Scientist: The target is the mycothiol-dependent maleylpyruvate isomerase metal-binding domain-containing protein from Actinomycetes: MTPELTRLAAELTTVIDDVAAAFGGPADPTLSGELDCDPTTPGHLLCWQYGVRVDHPAAPETTLTTLLPALRRDGWESHDRSTPREQITRFTRDGADFTIHIAGPVTIIGSTRPVPA

The starting nanobody, numbered sequentially, is: QVQLQESGGGLVQAGGSLRVSCAASGRTESILAMAWFRQAPGKEREFLAAMNISEKRYYGDSVRGRFTISRDYAKNSVDLQLDGLRPEDTAVYYCAARSDLTLKFNESDLDYWGQGTQVTVSS

The two are predicted to dock like this:
């Protein structure tokens, strides 16, 4: 990975791990890797994707409510994608994103902003 | 525990467009990614496109730039817009779903499959 992508991956990983810790479980890494950010022009823009799962969150809806103002203060915009069966909140900041999915277990997955290959 | 139903297939002339849709039912909250595949007669299933819960999109090389995957949150469906269709796009189009995260979309990585919808492109 380039130095810039490495730095962005570390920042995103720290954010996602901190969010996972708030849900009270050990977070099991389920996904990490480099990918094409723009699938229409492969090989030009790279992202890092990172995902974790917390199998047994203690109070996930309350935890999310507590996290929203803290994440907003840190510059994240939130976007509701929830259905009747699951809570889905997508967060964006400066081209980076992550999504918190609550459906029993909590899954958190995100991507860095794109950088040139 | 998850059932997938494709719709929107049919007959279309070369150069035309078609939209196929995949509706999920059952324990849909367990789905973290949905994908489209196709299978032409005498060929193996081919990956076309996928979308995960964070809206990241993936495309196979043969359809890049012609097909577009999207999610309709109101209908809770994942659609594939097929543009610039050619006779070699004739196939059964399958929806599939996965309950775990991955960067790979091999046929063996998918947990649930629909019955398929036929797309036929005439010259």
């Amino acid at each position: 990975m380039t130095p810039e992508l490495t730095r962005l991956a570390a920042e995103l990983t720290t954010v996602i791990d901190d969010v996972a810790a708030a849900f009270g479980g050990p977070a099991d890494p389920t996904l990490s890797g480099e990918l094409d950010c723009d699938p229409t022009t492969p090989g030009h823009l790279l992202c890092w994707q990172y995902g974790v799962r917390v199998d047994h969150p203690a109070a996930p809806e309350t935890t999310l409510t507590t996290l929203l103002p803290a994440l907003r203060r840190d510059g994240w915009e939130s976007h509701d994608r929830s259905t009747p069966r699951e809570q889905i909140t997508r967060f964006t900041r400066d081209g980076a994103d992550f999504t918190i999915h609550i459906a029993g277990p909590v899954t958190i997955i995100g991507s860095t902003r794109p950088v040139p290959a | 525990q998850v059932q997938l139903q494709e719709s929107g297939g049919g007959l279309v002339q070369a150069g035309g467009s078609l939209r196929v849709s995949c509706a999920a039912s059952g324990r849909t909250e367990s789905i973290l990614a949905m994908a489209w595949f196709r299978q032409a007669p005498g060929k193996e299933r081919e990956f076309l496109a996928a979308m995960n819960i964070s809206e990241k999109r993936y495309y196979g090389d043969s359809v890049r730039g012609r097909f577009t995957i999207s999610r309709d949150y109101a209908k809770n469906s994942v659609d594939l817009q097929l543009d610039g269709l050619r006779p070699e796009d004739t196939a059964v189009y399958y929806c599939a779903a996965r309950s775990d995260l991955t960067l790979k979309f091999n046929e063996s990585d998918l947990d649930y499959w629909g019955q398929g919808t036929q797309v036929t492109v005439s010259s």

All structures and binding changes here are computed predictions, unconfirmed by measurement.

In the binder's CDR2, Lys56 rests against target Leu35. Does K56S help or hurt?

Colleague: It is predicted to help, and is carried forward. Ser56 hydrogen-bonds to target Gln49 and Ser111, while binder Arg64 and Gly65 gain hydrogen bonds to the target backbone at Asp38 and Pro39. A short polar side chain probably fits here better than lysine.

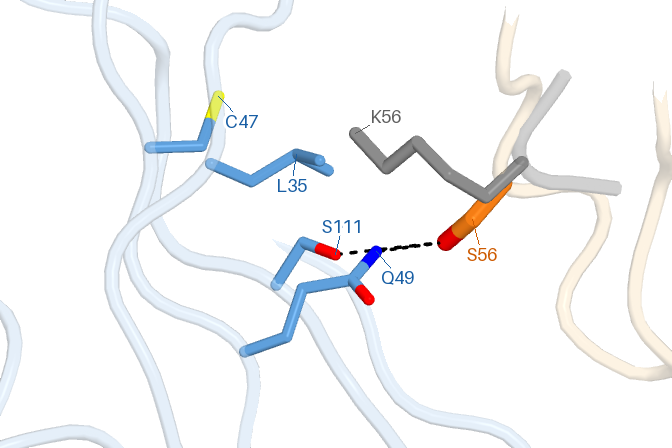
K56S, with the old side chain gray, the new one orange, and target residues including Leu35, Gln49 and Ser111 blue. In every panel, a dashed line is a polar contact in that particular model; the text follows the consensus of the predictions, so the two can differ.

Scientist: Glu29 in CDR1 contacts target Arg85, Glu86 and Ala103, forming a salt bridge with Arg85. Is the E29R variant worse at binding than the running best?

Colleague: Yes, it is predicted to be far worse. Arg29 still touches target Glu86 and Ala103 but loses Arg85, probably because the two positive charges repel.

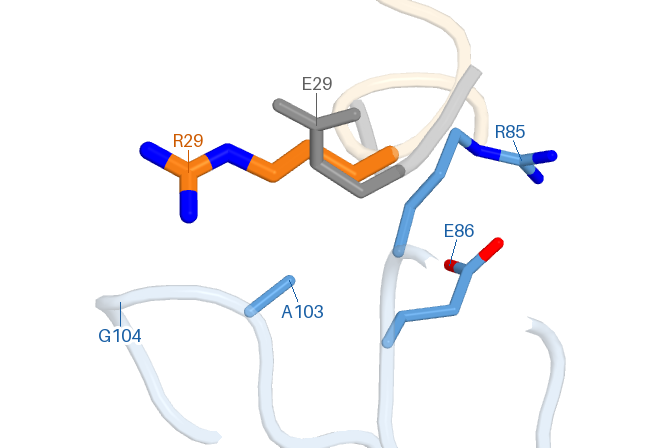
E29R beside target Arg85, Glu86 and Ala103.

Scientist: Tyr58 in CDR2 lies against target Leu35 and hydrogen-bonds to Gln49. Does Y58H strengthen or weaken the complex?

Colleague: It greatly weakens the modelled complex. His58 holds no steady contact, and a new salt bridge between binder Arg71 and target Glu86 does not compensate. Histidine may be too short to reach tyrosine's partners.

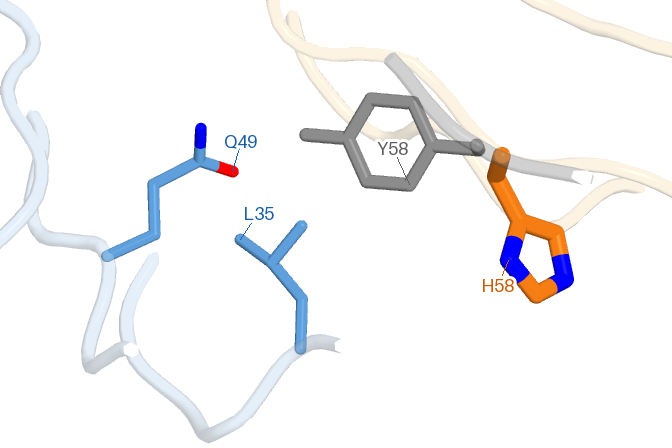
Y58H beside target Leu35 and Gln49.

Scientist: The backbone of Gly26 in CDR1 hydrogen-bonds to target Arg85. Judge the G26Q variant: does binding drop?

Colleague: Yes, predicted binding drops sharply. Gln26 makes no lasting contact. Binder Arg27 picks up target Arg85 and Glu86, while binder Glu29 loses both. Glycine may permit a loop shape that keeps Glu29 in place.

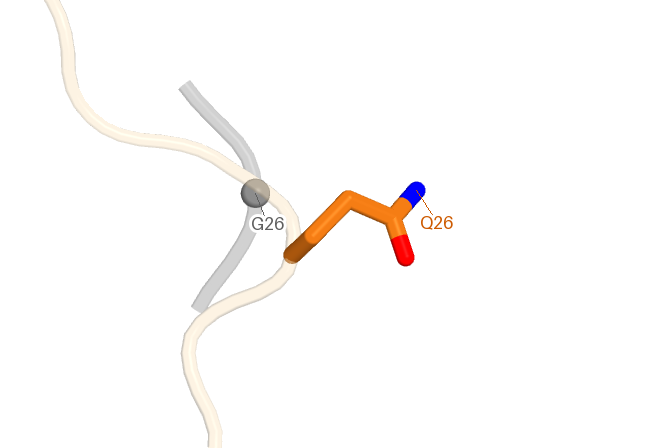
G26Q, with no target residue close enough to draw.

Scientist: Binder Glu29 pairs with target Arg85. Predict the outcome of E29S on complex formation.

Colleague: It is predicted to be strongly disfavoured. Ser29 touches target Arg85 and Glu86 but cannot form a salt bridge. Together with E29R, this suggests the negative charge matters.

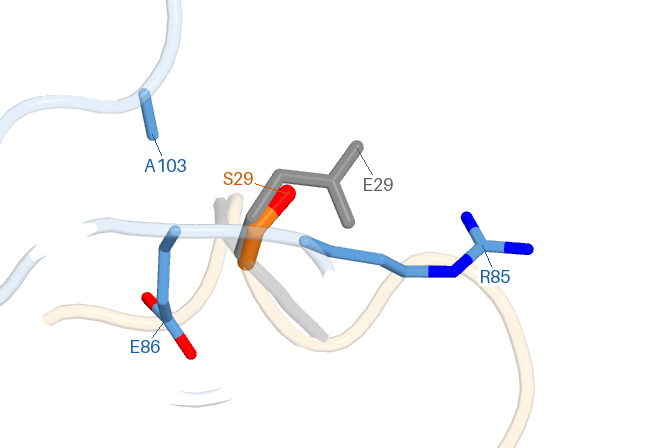
E29S beside target Arg85, Glu86 and Ala103.

Scientist: Thr102 in CDR3 just grazes target Leu31. Is T102Y likely to make the binder stickier?

Colleague: No, it is expected to be much less sticky. Tyr102 only brushes target Thr30, and binder Arg64 and Gly65 lose their hydrogen bonds to the target backbone. The local contacts do not explain so large a loss.

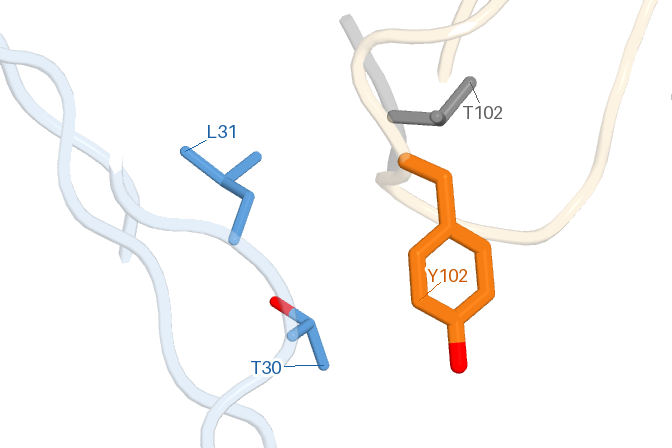
T102Y beside target Thr30 and Leu31.

Scientist: Leu32 in CDR1 sits against target His101. Does L32G help or hurt?

Colleague: It is predicted to hurt badly. The variant cannot be placed reliably on the target, so its contacts are unknown. Glycine removes the nonpolar side chain and might also loosen the loop.

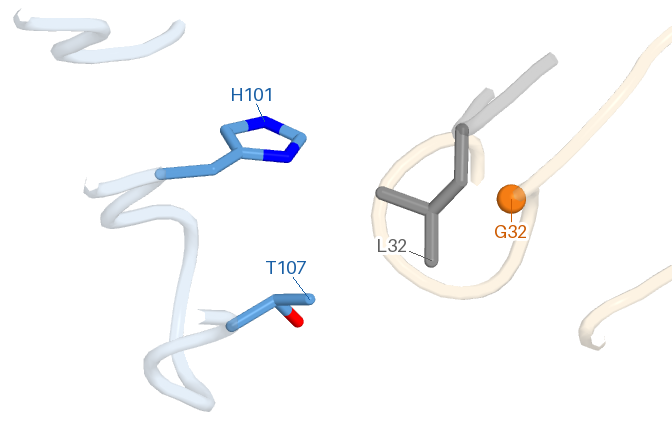
L32G beside target His101 and Thr107.

Scientist: Y58K replaces the binder tyrosine that meets target Leu35 and Gln49. Is this variant worse at binding than the running best?

Colleague: Yes, far worse in the prediction. Lys58 finds no stable partner, and binder Arg64 loses its packing against target Pro39. Since histidine also falls short, the site seems to need tyrosine's combination of ring, reach and hydroxyl.

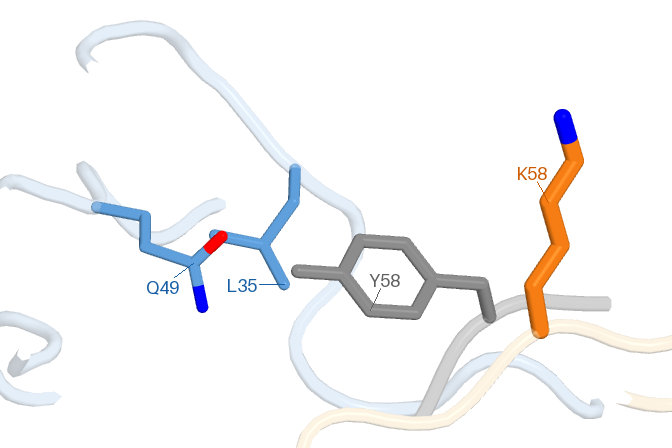
Y58K beside target Leu35 and Gln49.

Scientist: Ser54 in CDR2 touches target Ile109, and its backbone hydrogen-bonds to target Arg90. Does S54N strengthen or weaken the complex?

Colleague: It strengthens the modelled complex and joins K56S in the running best. Asn54 keeps both contacts and adds a hydrogen bond to target Asp97, while binder Asn52 settles against Ile109. The longer amide can probably donate to a carboxylate beyond serine's reach.

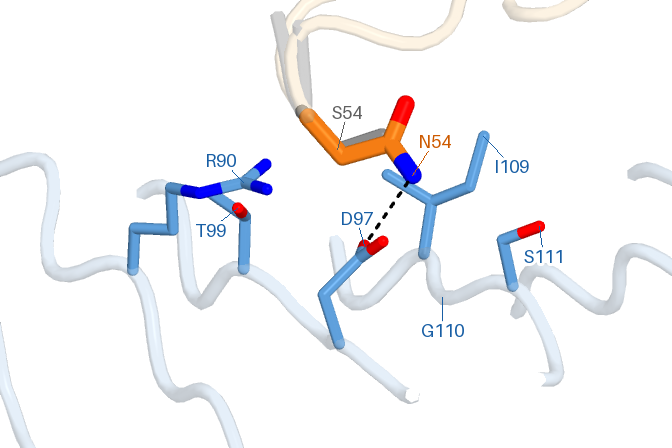
S54N beside target Arg90, Asp97 and Ile109.

Scientist: Leu101 in CDR3 nestles among target Leu31, Thr107 and Ile109. Judge the L101S variant: does binding drop?

Colleague: Yes, computed binding drops steeply. Ser101 retains only Ile109, and binder Arg64 and Gly65 lose their bonds to the target backbone. Serine seems too small and polar for this largely hydrophobic patch.

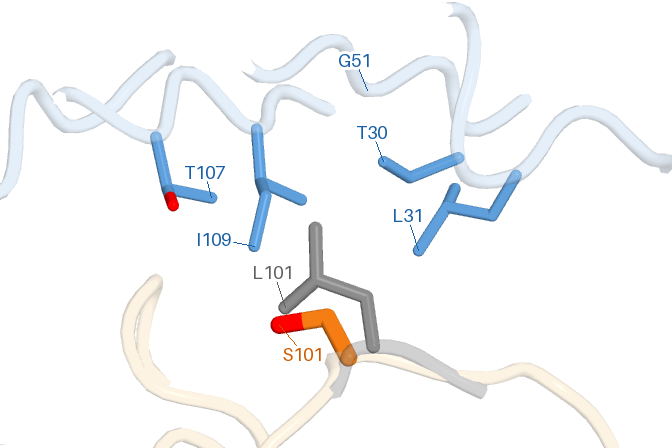
L101S beside target Leu31, Thr107 and Ile109.

Scientist: Binder Ser56 now hydrogen-bonds to target Gln49. What does S56R do to complex formation?

Colleague: It is predicted to be disfavoured. Arg56 touches target Leu35, forms a salt bridge with Asp97, and hydrogen-bonds to Ser111 and the Thr112 backbone, but gives up Gln49. These contacts alone do not explain the decline. As with lysine, confining a long, charged side chain may cost more than it returns.

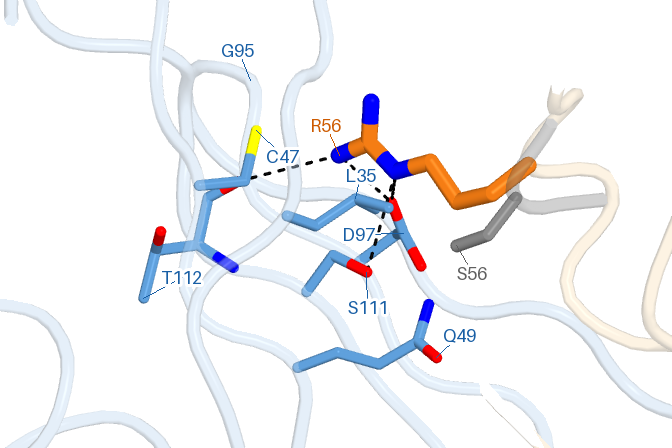
S56R beside target Leu35, Gln49, Asp97, Ser111 and Thr112.

Scientist: Leu110 in CDR3 has no steady contact with the target. Is L110V likely to make the binder stickier?

Colleague: No, it is predicted to be less sticky. Val110 makes no steady contact either, but binder Glu29, Asn52 and Tyr58 lose contacts with target His101, Ile109 and Leu35 respectively. Binder Arg27 also nears the like-charged target Arg85. Leucine may support the binding loops indirectly.

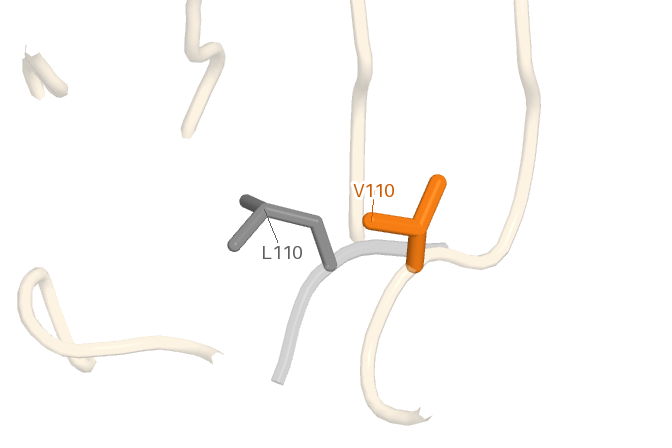
L110V, with no target residue close enough to draw.

Scientist: Binder Asn54 contacts target Arg90, Asp97 and Ile109. Does N54D help or hurt?

Colleague: It hurts predicted binding greatly. Asp54 keeps Ile109 and hydrogen-bonds to target Gln49, but loses its bonds to Arg90 and Asp97. Binder Glu55 also loses its salt bridge to Arg90. The likely cause is a negative charge replacing a hydrogen-bond donor beside Asp97.

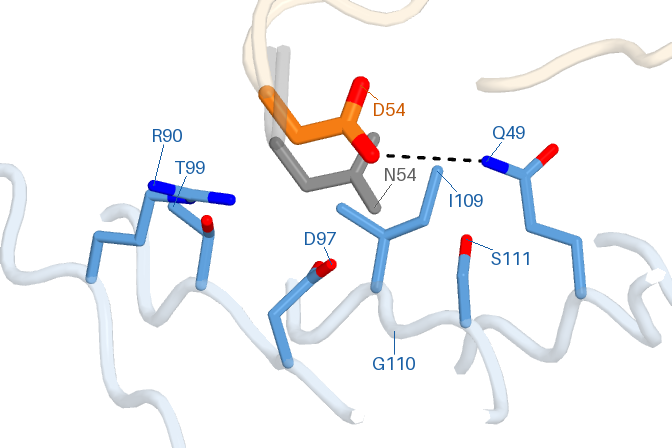
N54D beside target Gln49, Arg90, Asp97 and Ile109.

Scientist: Arg27 in CDR1 only skims target Arg85. Is the R27A variant worse at binding than the running best?

Colleague: No, it is predicted to be about equivalent, and the edit is not kept. Ala27 skims Arg85 too, so the long side chain apparently contributes little.

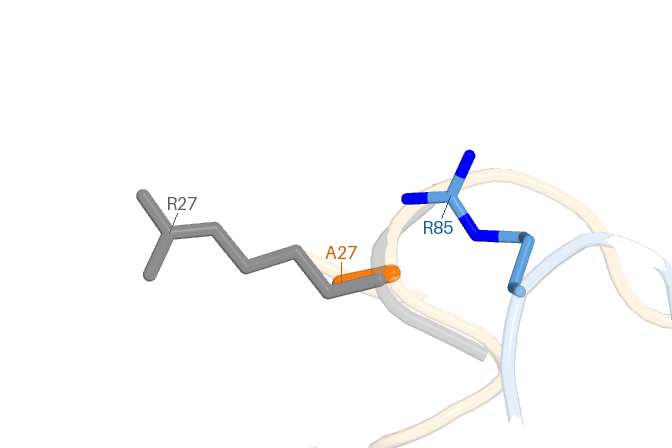
R27A beside target Arg85.

Scientist: Binder Leu101 covers target Leu31, Thr107 and Ile109. Does L101T strengthen or weaken the complex?

Colleague: It weakens the predicted complex, though less than serine does. Thr101 likewise reaches only Ile109, but its extra methyl group may preserve some hydrophobic cover.

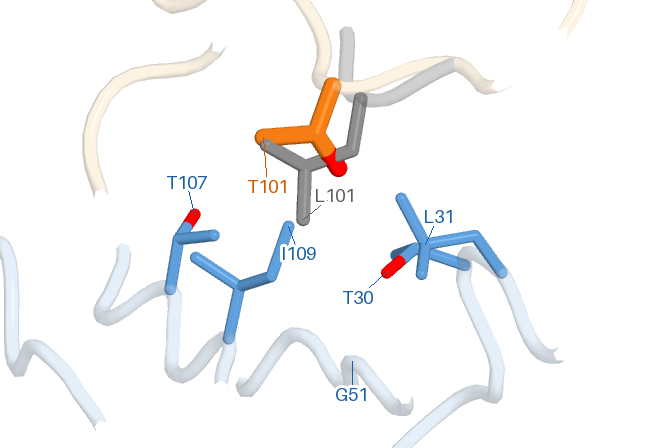
L101T beside target Leu31, Thr107 and Ile109.

Scientist: L101D swaps that same leucine, on the same patch, for aspartate. Does binding drop?

Colleague: Yes, predicted binding drops a long way. Asp101 touches target Thr30 and Ile109 and hydrogen-bonds to Thr30, but loses Leu31 and Thr107. That bond probably cannot repay the lost packing and the cost of placing a charge against a nonpolar surface.

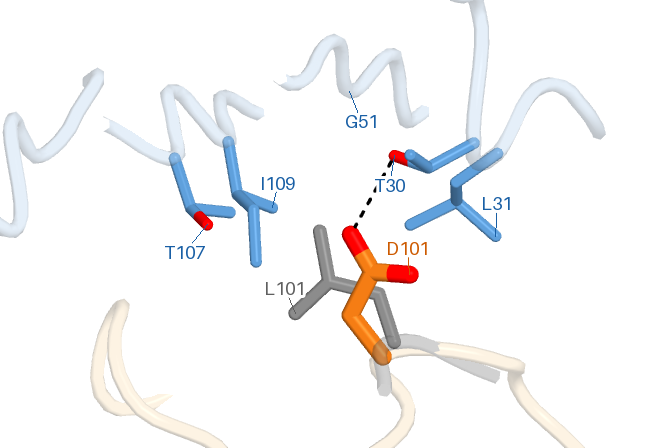
L101D beside target Thr30, Leu31, Thr107 and Ile109.

Scientist: Which design is best overall?

Colleague: K56S/S54N, which is predicted to bind far better than the start and has a confidently modelled interface: QVQLQESGGGLVQAGGSLRVSCAASGRTESILAMAWFRQAPGKEREFLAAMNINESRYYGDSVRGRFTISRDYAKNSVDLQLDGLRPEDTAVYYCAARSDLTLKFNESDLDYWGQGTQVTVSS

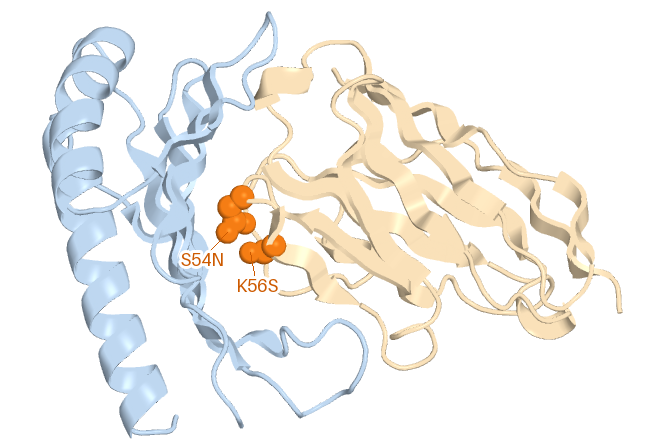
The final complex, with the target pale blue, the binder pale orange and the K56S/S54N side chains as orange spheres.

Scientist: What does this target want from a binder?

Colleague: The predictions favour compact, neutral hydrogen-bonding side chains in CDR2: Asn54 facing target Asp97, and Ser56 facing target Gln49. They also favour large nonpolar or aromatic groups across the target's strands, with binder Leu101 on target Leu31, Thr107 and Ile109, binder Leu32 on target His101, and binder Tyr58 on target Leu35. Binder position 29 does best with a negative charge for target Arg85.

The modelled interface also includes salt bridges from binder Glu55 to target Arg81 and Arg90, and from binder Asp100 to target Arg53, while framework Arg64 lies along the target loop around Pro39. No variant tests those positions directly.

The predictions argue against a negative charge at binder position 54, long positive side chains at 56, and small or charged residues at 101. They also favour keeping binder Gly26, Thr102 and Leu110, where edits disturb contacts elsewhere even though these residues offer the target little or no side-chain contact.